Stepwise changes to an antibody Fv against Cmr5

The target was CRISPR type III-B/RAMP module-associated protein Cmr5 from a Candidatus Bathyarchaeota archaeon, possibly a single domain of it: MSPKKTGENGDKIPVSKSLLNGFFQLILERRLSEAERSLEEIETKIRAEGLNEFNRGFIRALKGILLMHRSNDQYVFLSSLNPNNIDALRKYYQEFTRDAGNMLHGDYDRGYFLAMAKYIYFMLKHAESSRKMGYHLY

The starting Fv, numbered sequentially along each chain, was: VH: EVKLVESGGGLVAPGGSLKLSCAASGFTVSSSWMSWVRQTPEKRLEWVAYIENVEGEEYYPDTVKGRFTISRDNAKNTLYLQMSSLKSEDTAIYYCIRGAGTPDYWGQGTTLTVSS VL: DVLMTQTPLSLPVSLGDQASISCRSSQTLLTFRGYDSLEWYLQKPGQSPKLLIYRASNRLSGVPDRFSGSGSGTDFTLKISRVEAEDLGVYYCFQGLDTPPTFGGGTKLEIK

Here is the predicted structure of the unmutated complex.
């Protein structure tokens, strides 16, 4: 078996887009017990395909997102990821995407940044959709 | 070891079309942020397209938007730049580049000349 | 668009001299994660640009330690402590933080 190189074939996450976005939706709706069960399913599917450093980093980021929302410290954490600030979300998306694709990082960090980028992308698309629907009402 | 080899440059009349290719080895094109940057005869470096590796979104400056299309073929591990409605201002050396935010490897370039 | 202004445009030196190249951006390059998104490239005659310094101050592996980058925010400097013949060429700064990504106009390092 040939040794794997950074960035060659380890960047796939064996979890459907629908399952991942379902987890993010539960986080967004603050349905955290259901989000925890969704994350357990995601982790099980990833582990069934075999862990590597990339998907270990991805899992850690998802766990971090859940833990951030379970904390009672809402003054600091929730306001740093304001879902109504489309310009900030777009900048965060670009920065995490840039780091997820930066081959100067190790695979664990790139996996972590990929999960963060996907979470921010979900928030960005939700914010854009809500803005169109509710813009003229406020 | 990383290698990027551009090809497809040449002489084209104004209004014409041309497709550039960039064959990559030593890494997977679909796992990386890929871009095209051109160097004008005046030696200015100008970004012309990139495709990011997370959702596959493509980005273009206004100067080429609607005329240039970046794409990739994962089976061939190859990046492309389709150019149309070419203008004399598009005359440049075109570089294929790997890297998100920190372009860390540049090919040797292929030259496009747009002239009557 | 972020304007990247390099000075000087031409920098004649004698071998062994120290060289200093300035890059100023029209907007801060400090990222959300606390690093400055600024790169330095060298293009030797007949070659494509090669990365020297990333994130303002980090030397790429294999780049001699006579190259150093410094600065933050909007003001950045590349220094070469003892210029060698292989250091001659055109230096570019680059930002990829804001879209569109932009380059400085270049600084030609040449023998006086």
């Amino acid at each position: 078996m040939s040794p794997k190189k950074t960035g060659e074939n380890g960047d796939k996450i064996p979890v459907s887009k629908s399952l991942l976005n379902g987890f993010f939706q539960l986080i967004l709706e603050r349905r955290l017990s259901e989000a925890e069960r969704s994350l357990e399913e995601i982790e099980t599917k990833i582990r069934a395909e075999g862990l590597n450093e990339f998907n270990r980093g991805f899992i850690r980021a998802l766990k971090g997102i859940l833990l951030m929302h379970r904390s009672n410290d809402q003054y600091v954490f929730l306001s740093s990821l304001n879902p109504n600030n489309i310009d900030a979300l777009r900048k965060y998306y670009q920065e995490f995407t840039r780091d997820a694709g930066n081959m100067l990082h190790g695979d664990y960090d790139r996996g972590y940044f990929l999960a963060m980028a996907k979470y921010i992308y979900f928030m960005l698309k939700h914010a854009e959709s809500s803005r169109k629907m509710g813009y003229h009402l406020y | 070891e990383v290698k990027l080899v551009e090809s497809g440059g040449g002489l084209v009349a104004p209004g014409g079309s041309l497709k550039l290719s960039c064959a990559a080895s030593g890494f997977t094109v679909s796992s990386s942020w890929m871009s095209w940057v051109r160097q004008t005869p005046e030696k200015r470096l100008e970004w012309v397209a990139y495709i990011e590796n997370v959702e596959g979104e493509e980005y273009y400056p206004d100067t080429v938007k609607g005329r240039f299309t970046i794409s990739r073929d994962n089976a061939k591990n190859t990046l492309y730049l389709q150019m149309s409605s070419l203008k004399s201002e598009d005359t440049a050396i075109y570089y294929c580049i790997r890297g998100a935010g920190t372009p860390d490897y540049w090919g040797q370039g292929t030259t496009l000349t747009v002239s009557s | 668009d972020v304007l990247m202004t390099q000075t000087p445009l031409s920098l004649p030196v004698s071998l062994g001299d120290q060289a200093s190249i300035s890059c100023r951006s029209s907007q801060t390059l400090l990222t959300f994660r606390g690093y400055d998104s600024l790169e330095w490239y060298l293009q030797k005659p007949g070659q494509s640009p090669k990365l020297l310094i990333y994130r303002a101050s980090n030397r790429l592996s294999g780049v001699p330690d006579r190259f150093s980058g410094s600065g933050s925010g909007t003001d950045f400097t590349l220094k070469i402590s003892r210029v060698e013949a292989e250091d001659l060429g055109v230096y570019y700064c680059f930002q990829g933080l804001d879209t569109p990504p932009t380059f400085g106009g270049g600084t030609k390092l040449e023998i006086k």

Nothing was measured experimentally; all structures and effects on binding are computational predictions.

The first candidate combined heavy-chain N53Q in CDR-H2 with heavy-chain G101S in CDR-H3. The asparagine had only grazed target T97, A100 and G101, and the glycine had grazed target R98. The candidate ranked higher than the start, and both changes were kept. The glutamine hydrogen-bonded to the backbone of target T97, while the serine remained marginal. Glutamine's extra reach may have helped, although heavy-chain contacts with target D11 and M103 were lost and neither change was tested alone.

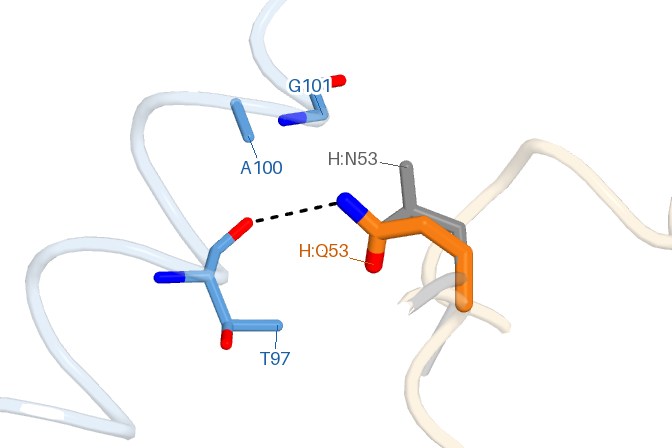
Heavy-chain N53Q beside target T97, A100 and G101, with the old side chain gray, the new one orange and target residues blue. The close-ups each come from a single predicted structure, whose polar contacts are dashed; only those that persist from model to model count as bonds in the text.

Heavy-chain S101G next restored the glycine, alongside light-chain R33N in CDR-L1. The serine had brushed target R98, and the arginine had formed a salt bridge with target D99 and rested against F113. Predicted affinity decreased relative to the best design so far. The asparagine still met target F113 and hydrogen-bonded to D99, but the binding pose shifted. Either a more flexible CDR-H3 or the altered CDR-L1 contact could have been responsible.

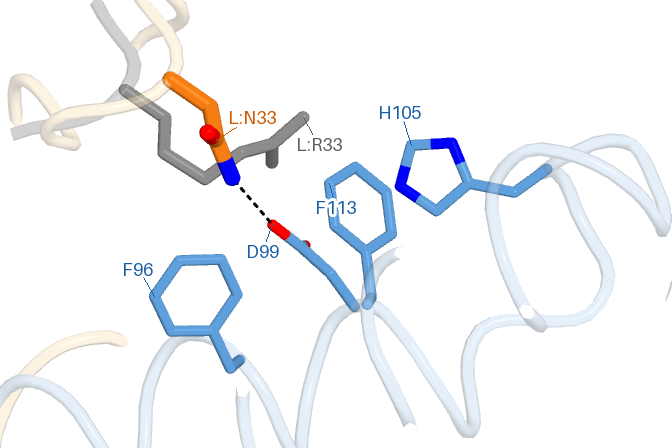
Light-chain R33N with target F96, D99, H105 and F113.

Heavy-chain A100T and T102S both fell in CDR-H3, where the alanine lay against target R98 and the threonine hydrogen-bonded to target N102. This pair came out behind in the prediction. The new threonine touched target R98 and G101, but the serine made no lasting contact. Without threonine's methyl group, the hydroxyl may have been less well positioned.

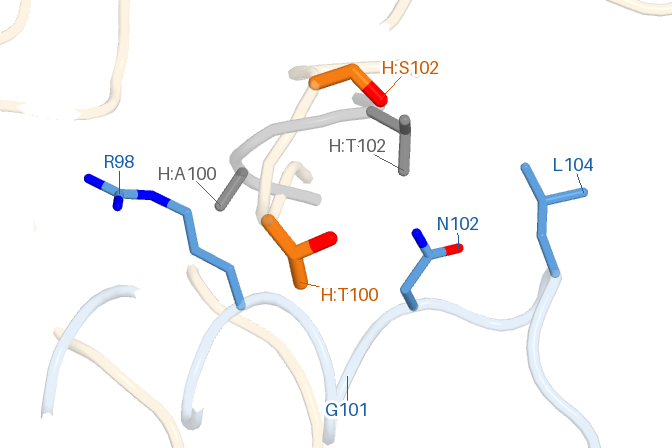
Heavy-chain A100T and T102S with target R98, G101, N102 and L104.

Heavy-chain W33V in CDR-H1 was paired with light-chain T31S in CDR-L1. The tryptophan had covered target T97 and R98, whereas the threonine had scarcely reached target E95. Together the changes were predicted to stabilize the complex, and both were carried forward. The valine made only slight contact, but the serine hydrogen-bonded to target E95. Heavy-chain Y50 gained a hydrogen bond to target R98, and heavy-chain S31 bonded to target D11 and the G7 backbone. Removing the bulky ring may have let these polar groups settle in, outweighing lost CDR-H2 contacts with target Y93, A117 and K118.

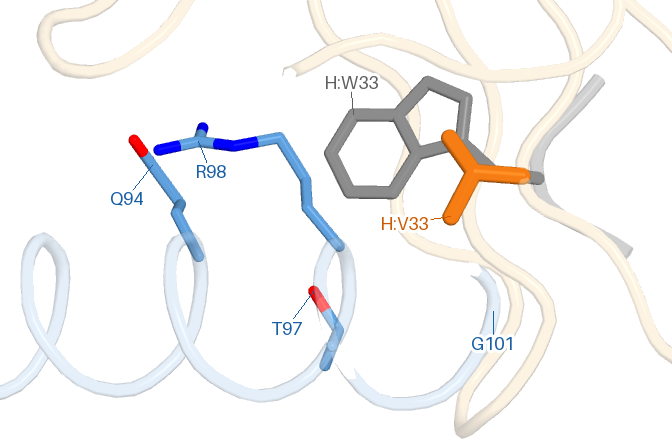
Heavy-chain W33V with target Q94, T97, R98 and G101.

The next candidate introduced tyrosines through heavy-chain T102Y and light-chain D98Y. The threonine now leaned on target L104, and the aspartate, in CDR-L3, sat at the edge of target K91. It ranked lower than the best design so far. The heavy-chain tyrosine touched target N102 and L104, while the light-chain one only skimmed K91 and R98. The added bulk apparently bought little, and removing a negative charge near a lysine may have been costly.

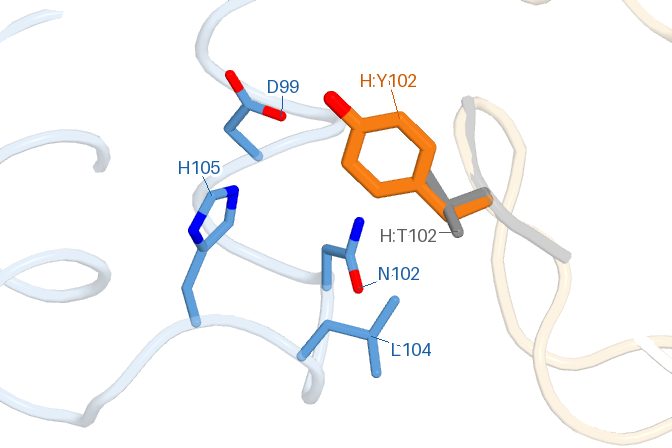
Heavy-chain T102Y with target D99, N102, L104 and H105.

Heavy-chain S31T and E55Q followed. The serine had hydrogen-bonded to target G7 and D11; the CDR-H2 glutamate had a salt bridge to target K17 and contacts with Y93 and Y121. Predicted affinity was essentially unchanged, and neither change was kept. Those polar bonds disappeared, leaving the threonine against target D11 and the glutamine against Y93 and Y121. Heavy-chain V54 regained contact with target Y93, so packing may have compensated.

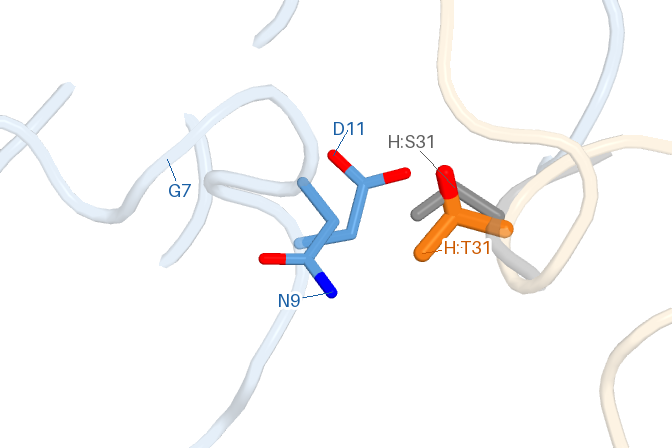
Heavy-chain S31T with target G7, N9 and D11.

Heavy-chain S101R came with the framework change light-chain Y54F. The serine had rested against target R98 and the tyrosine against target L104. Predicted affinity decreased sharply. The phenylalanine preserved the L104 contact, and the arginine formed salt bridges with target E95 and D99, while light-chain R55 lost its own bridge to D99. A long, positive side chain beside target R98 may have brought crowding and repulsion, though the lost tyrosine hydroxyl could also have mattered.

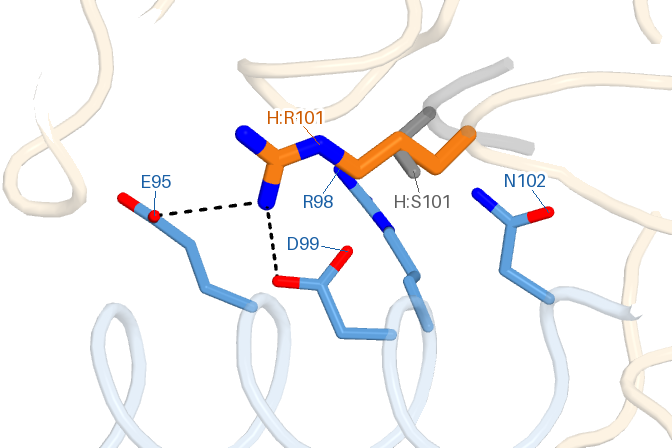
Heavy-chain S101R with target E95, R98, D99 and N102.

Light-chain R55Y, tried alone, replaced the CDR-L2 arginine that paired with target D99 and hydrogen-bonded to H105. The candidate ranked about level and was not adopted. The tyrosine lay against target H105 and hydrogen-bonded to both it and N102, while light-chain Y35 picked up a bond to target D99. Neutral hydrogen bonds seemed able to stand in for this salt bridge.

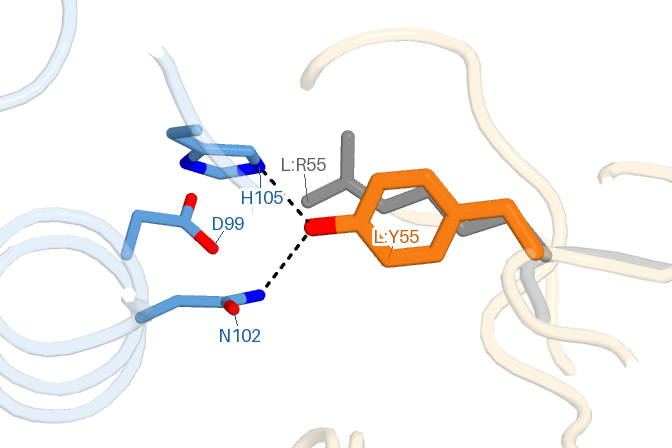
Light-chain R55Y with target D99, N102 and H105.

Heavy-chain V33I was combined with light-chain F32L. The valine had been loosely near target T97, R98 and G101, and the CDR-L1 phenylalanine had nestled among target F77, Y92, E95 and F96. The changes were predicted to destabilize the complex. The leucine stayed with target Y92 and E95 but no longer reached F77 or F96. The isoleucine pressed against target T97 and R98, as tryptophan once had, while heavy-chain A100 lost target R98 and heavy-chain S31 lost its bond to D11. Renewed crowding was one plausible cause.

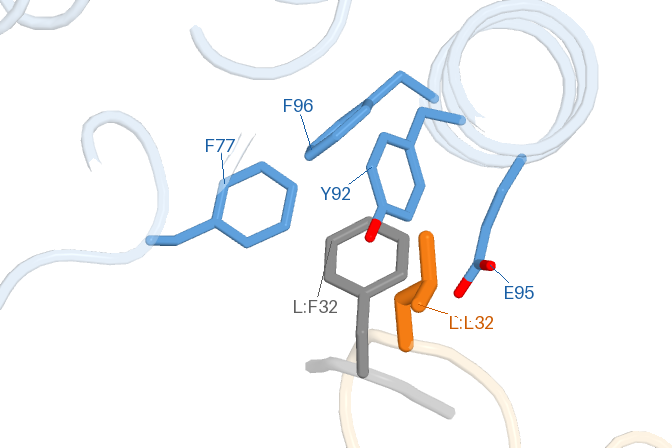
Light-chain F32L with target F77, Y92, E95 and F96.

Heavy-chain T28S and S101A each trimmed a side chain. The CDR-H1 threonine had brushed target G7 and E8, and the serine had contacted target R98. The prediction put this candidate neither ahead nor behind, so it was set aside. The new serine met target E8 and the alanine still met R98, suggesting that this CDR-H3 contact did not need a hydroxyl.

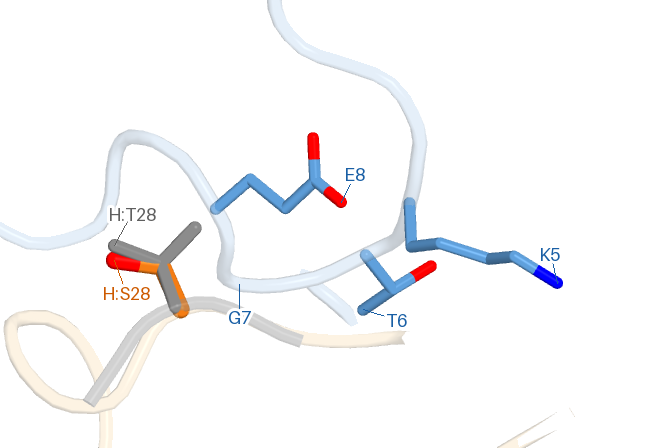
Heavy-chain T28S with target K5, T6, G7 and E8.

Light-chain P101L changed a CDR-L3 proline that had no persistent contact with the target. Predicted affinity increased, and this became the best design so far. The leucine did not touch the target either. However, heavy-chain V33 gained a backbone-to-backbone hydrogen bond with target G101, while light-chain T99 lost its bond to target Q94. The effect was presumably indirect, perhaps through the shape of the loop or the fit between the antibody chains.

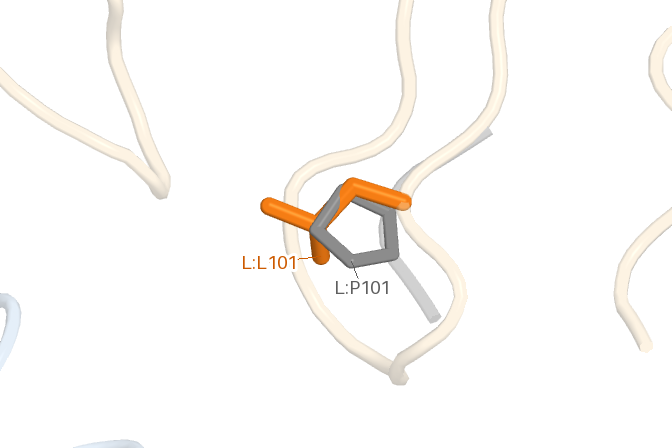
Light-chain P101L, with no target residue close enough to be drawn.

Heavy-chain V33T was then tried with light-chain R55K. The valine had touched target R98 and G101, and the arginine had bonded to target D99 and H105. The ranking hardly moved, and the changes were dropped. Threonine, similar in shape to valine, retained the backbone bond to target G101. The lysine bonded to target H105 without bridging to D99, again suggesting that this salt bridge was dispensable.

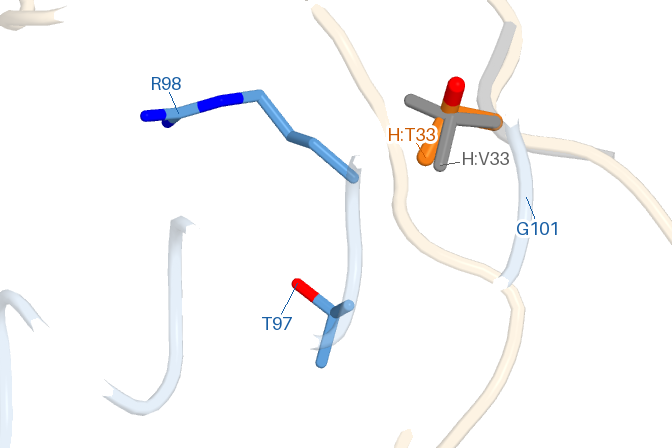
Heavy-chain V33T with target T97, R98 and G101.

Heavy-chain S31A accompanied light-chain G96F. The serine had hydrogen-bonded to target D11, and the CDR-L3 glycine had bonded through its backbone to target R98. The result ranked below the best design so far. The alanine only grazed target G7, and the phenylalanine kept the backbone bond without adding side-chain contact. Heavy-chain V33 also lost its hold on target G101. Since giving up the D11 bond had been tolerated earlier, disturbance from the new ring seemed the likelier explanation.

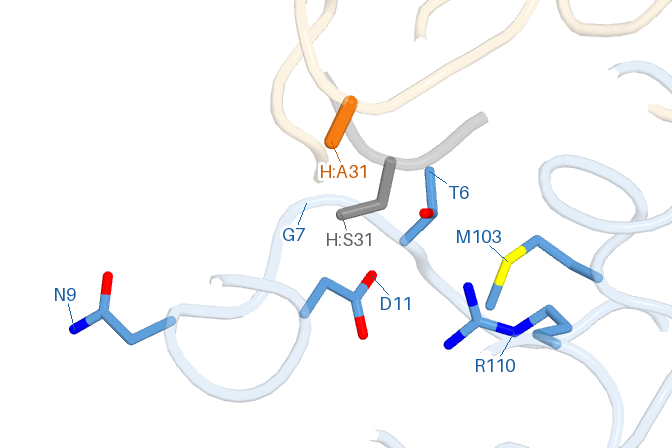
Heavy-chain S31A with target G7, D11, M103 and R110 among the surrounding residues.

Valines entered through heavy-chain S101V and light-chain T99V. The serine had lain against target R98, and the CDR-L3 threonine had lightly touched target Q94 and R98. The candidate came out behind in the prediction. Both valines made much the same contacts as before, and heavy-chain E57 gained a hydrogen bond to target Y121, but heavy-chain V33 again parted from target G101. Branching in CDR-H3 or the loss of hydroxyls may have unsettled the fit.

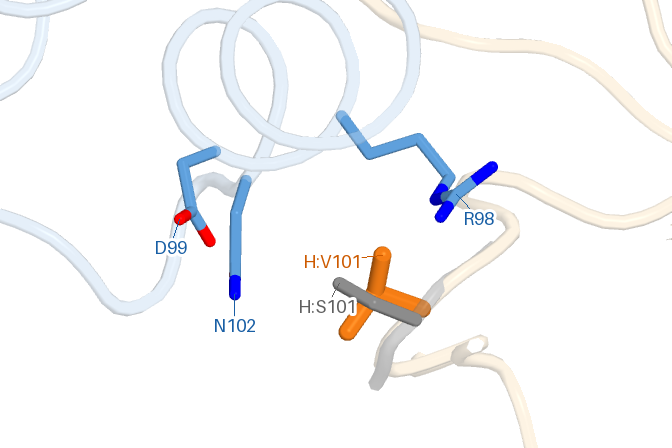
Heavy-chain S101V with target R98, D99 and N102.

Light-chain F32E put a charge in place of the ring that sat among target F77, Y92, E95 and F96. Predicted affinity stayed about the same, and the phenylalanine was retained. The glutamate hydrogen-bonded to target Y92. Light-chain R33 took up contact with target F77 and a salt bridge to E95, and light-chain Y35 also bonded to E95. CDR-L1 apparently had another way to engage this patch.

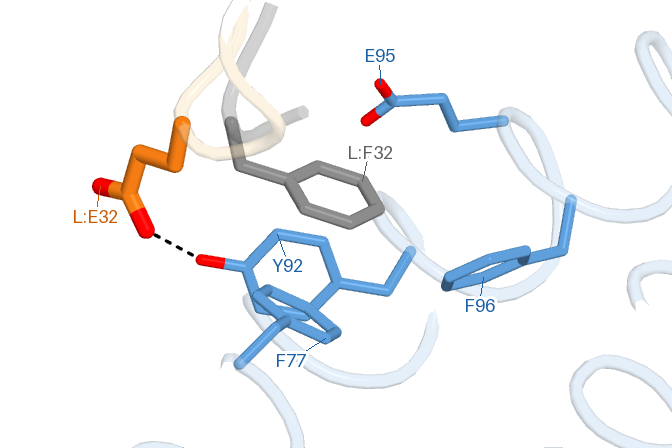
Light-chain F32E with target F77, Y92, E95 and F96.

Heavy-chain T28I and S101N altered residues that touched target E8 and R98, respectively. The candidate ranked alongside the best design so far and did not replace it. The isoleucine reached target G7 as well as E8, and the asparagine added hydrogen bonds to target D99 and N102. These may simply have replaced bonds to water, for little net gain.

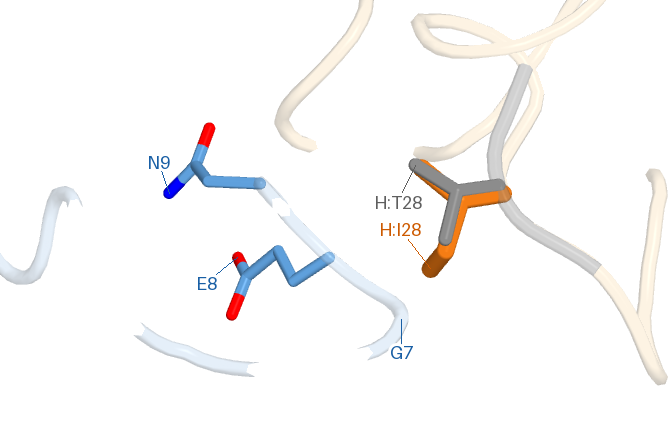
Heavy-chain T28I with target G7, E8 and N9.

Light-chain R33A removed a side chain that lay along target F96 and F113 and paired with D99. The change was predicted neither to stabilize nor to destabilize the complex appreciably, and was not kept. The alanine still touched target F113. New contacts from light-chain F32 to target E95, light-chain Y35 to D99 and heavy-chain T102 to N102 may have offset the losses, which included the backbone bond to target G101. In hindsight, the missing salt bridge alone was a weak explanation for the earlier R33N result.

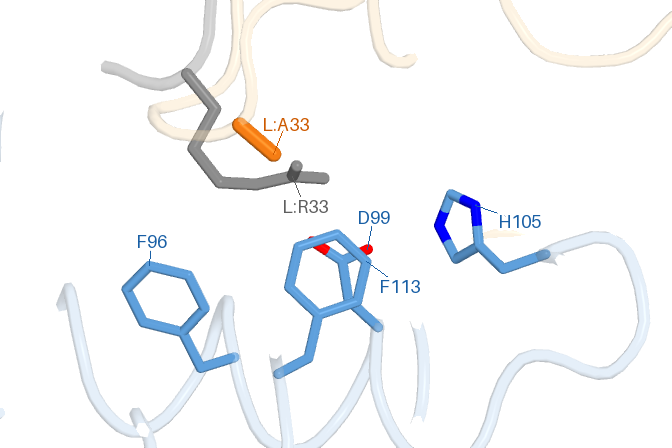
Light-chain R33A with target F96, D99, H105 and F113.

The best design overall carried heavy-chain W33V, N53Q and G101S with light-chain T31S and P101L. It ranked far higher than the start, and its interface was predicted with confidence. Its sequence was: VH: EVKLVESGGGLVAPGGSLKLSCAASGFTVSSSVMSWVRQTPEKRLEWVAYIEQVEGEEYYPDTVKGRFTISRDNAKNTLYLQMSSLKSEDTAIYYCIRGASTPDYWGQGTTLTVSS VL: DVLMTQTPLSLPVSLGDQASISCRSSQTLLSFRGYDSLEWYLQKPGQSPKLLIYRASNRLSGVPDRFSGSGSGTDFTLKISRVEAEDLGVYYCFQGLDTPLTFGGGTKLEIK

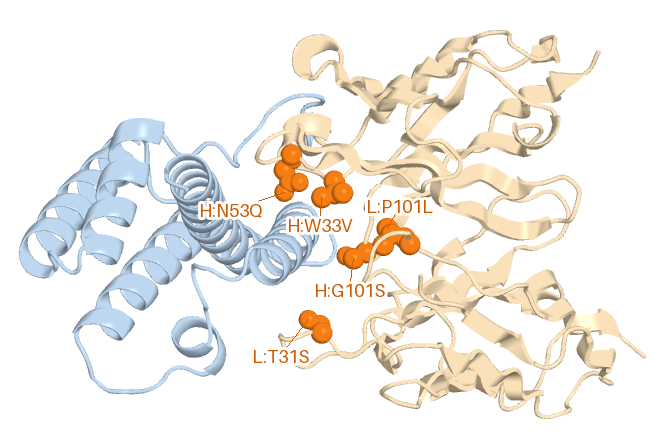
The whole final complex, with the target pale blue, the binder pale orange and the side chains that differ from the start as orange spheres.

The predictions favored a close fit along the target helix from K91 to G101 and the loop that follows. Target R98 was central, surrounded by heavy-chain V33, Y50, A100 and S101 and the backbones of light-chain G96 and L97. Compact side chains suited this region: valine or threonine at heavy-chain 33, and serine, alanine or asparagine at heavy-chain 101. The favored designs also had glutamine at heavy-chain 53 to reach the target T97 backbone, serine at light-chain 31 for target E95, threonine at heavy-chain 102 against target L104, and aspartate at light-chain 98 opposite target K91. Leucine at light-chain 101 was the only change shown to improve the prediction by itself.

The flanks were more forgiving. Light-chain F32, R33 and R55 covered the target's aromatic patch and D99, yet each could be replaced singly at little predicted cost. Heavy-chain 28, 31 and 55 also tolerated substitutions. The predictions argued against extra bulk around target R98, especially the candidate with arginine at heavy-chain 101, and against swapping heavy-chain T102 for serine or tyrosine, although all of this evidence came from paired changes. Additional salt bridges or hydrogen bonds did not by themselves guarantee higher predicted affinity.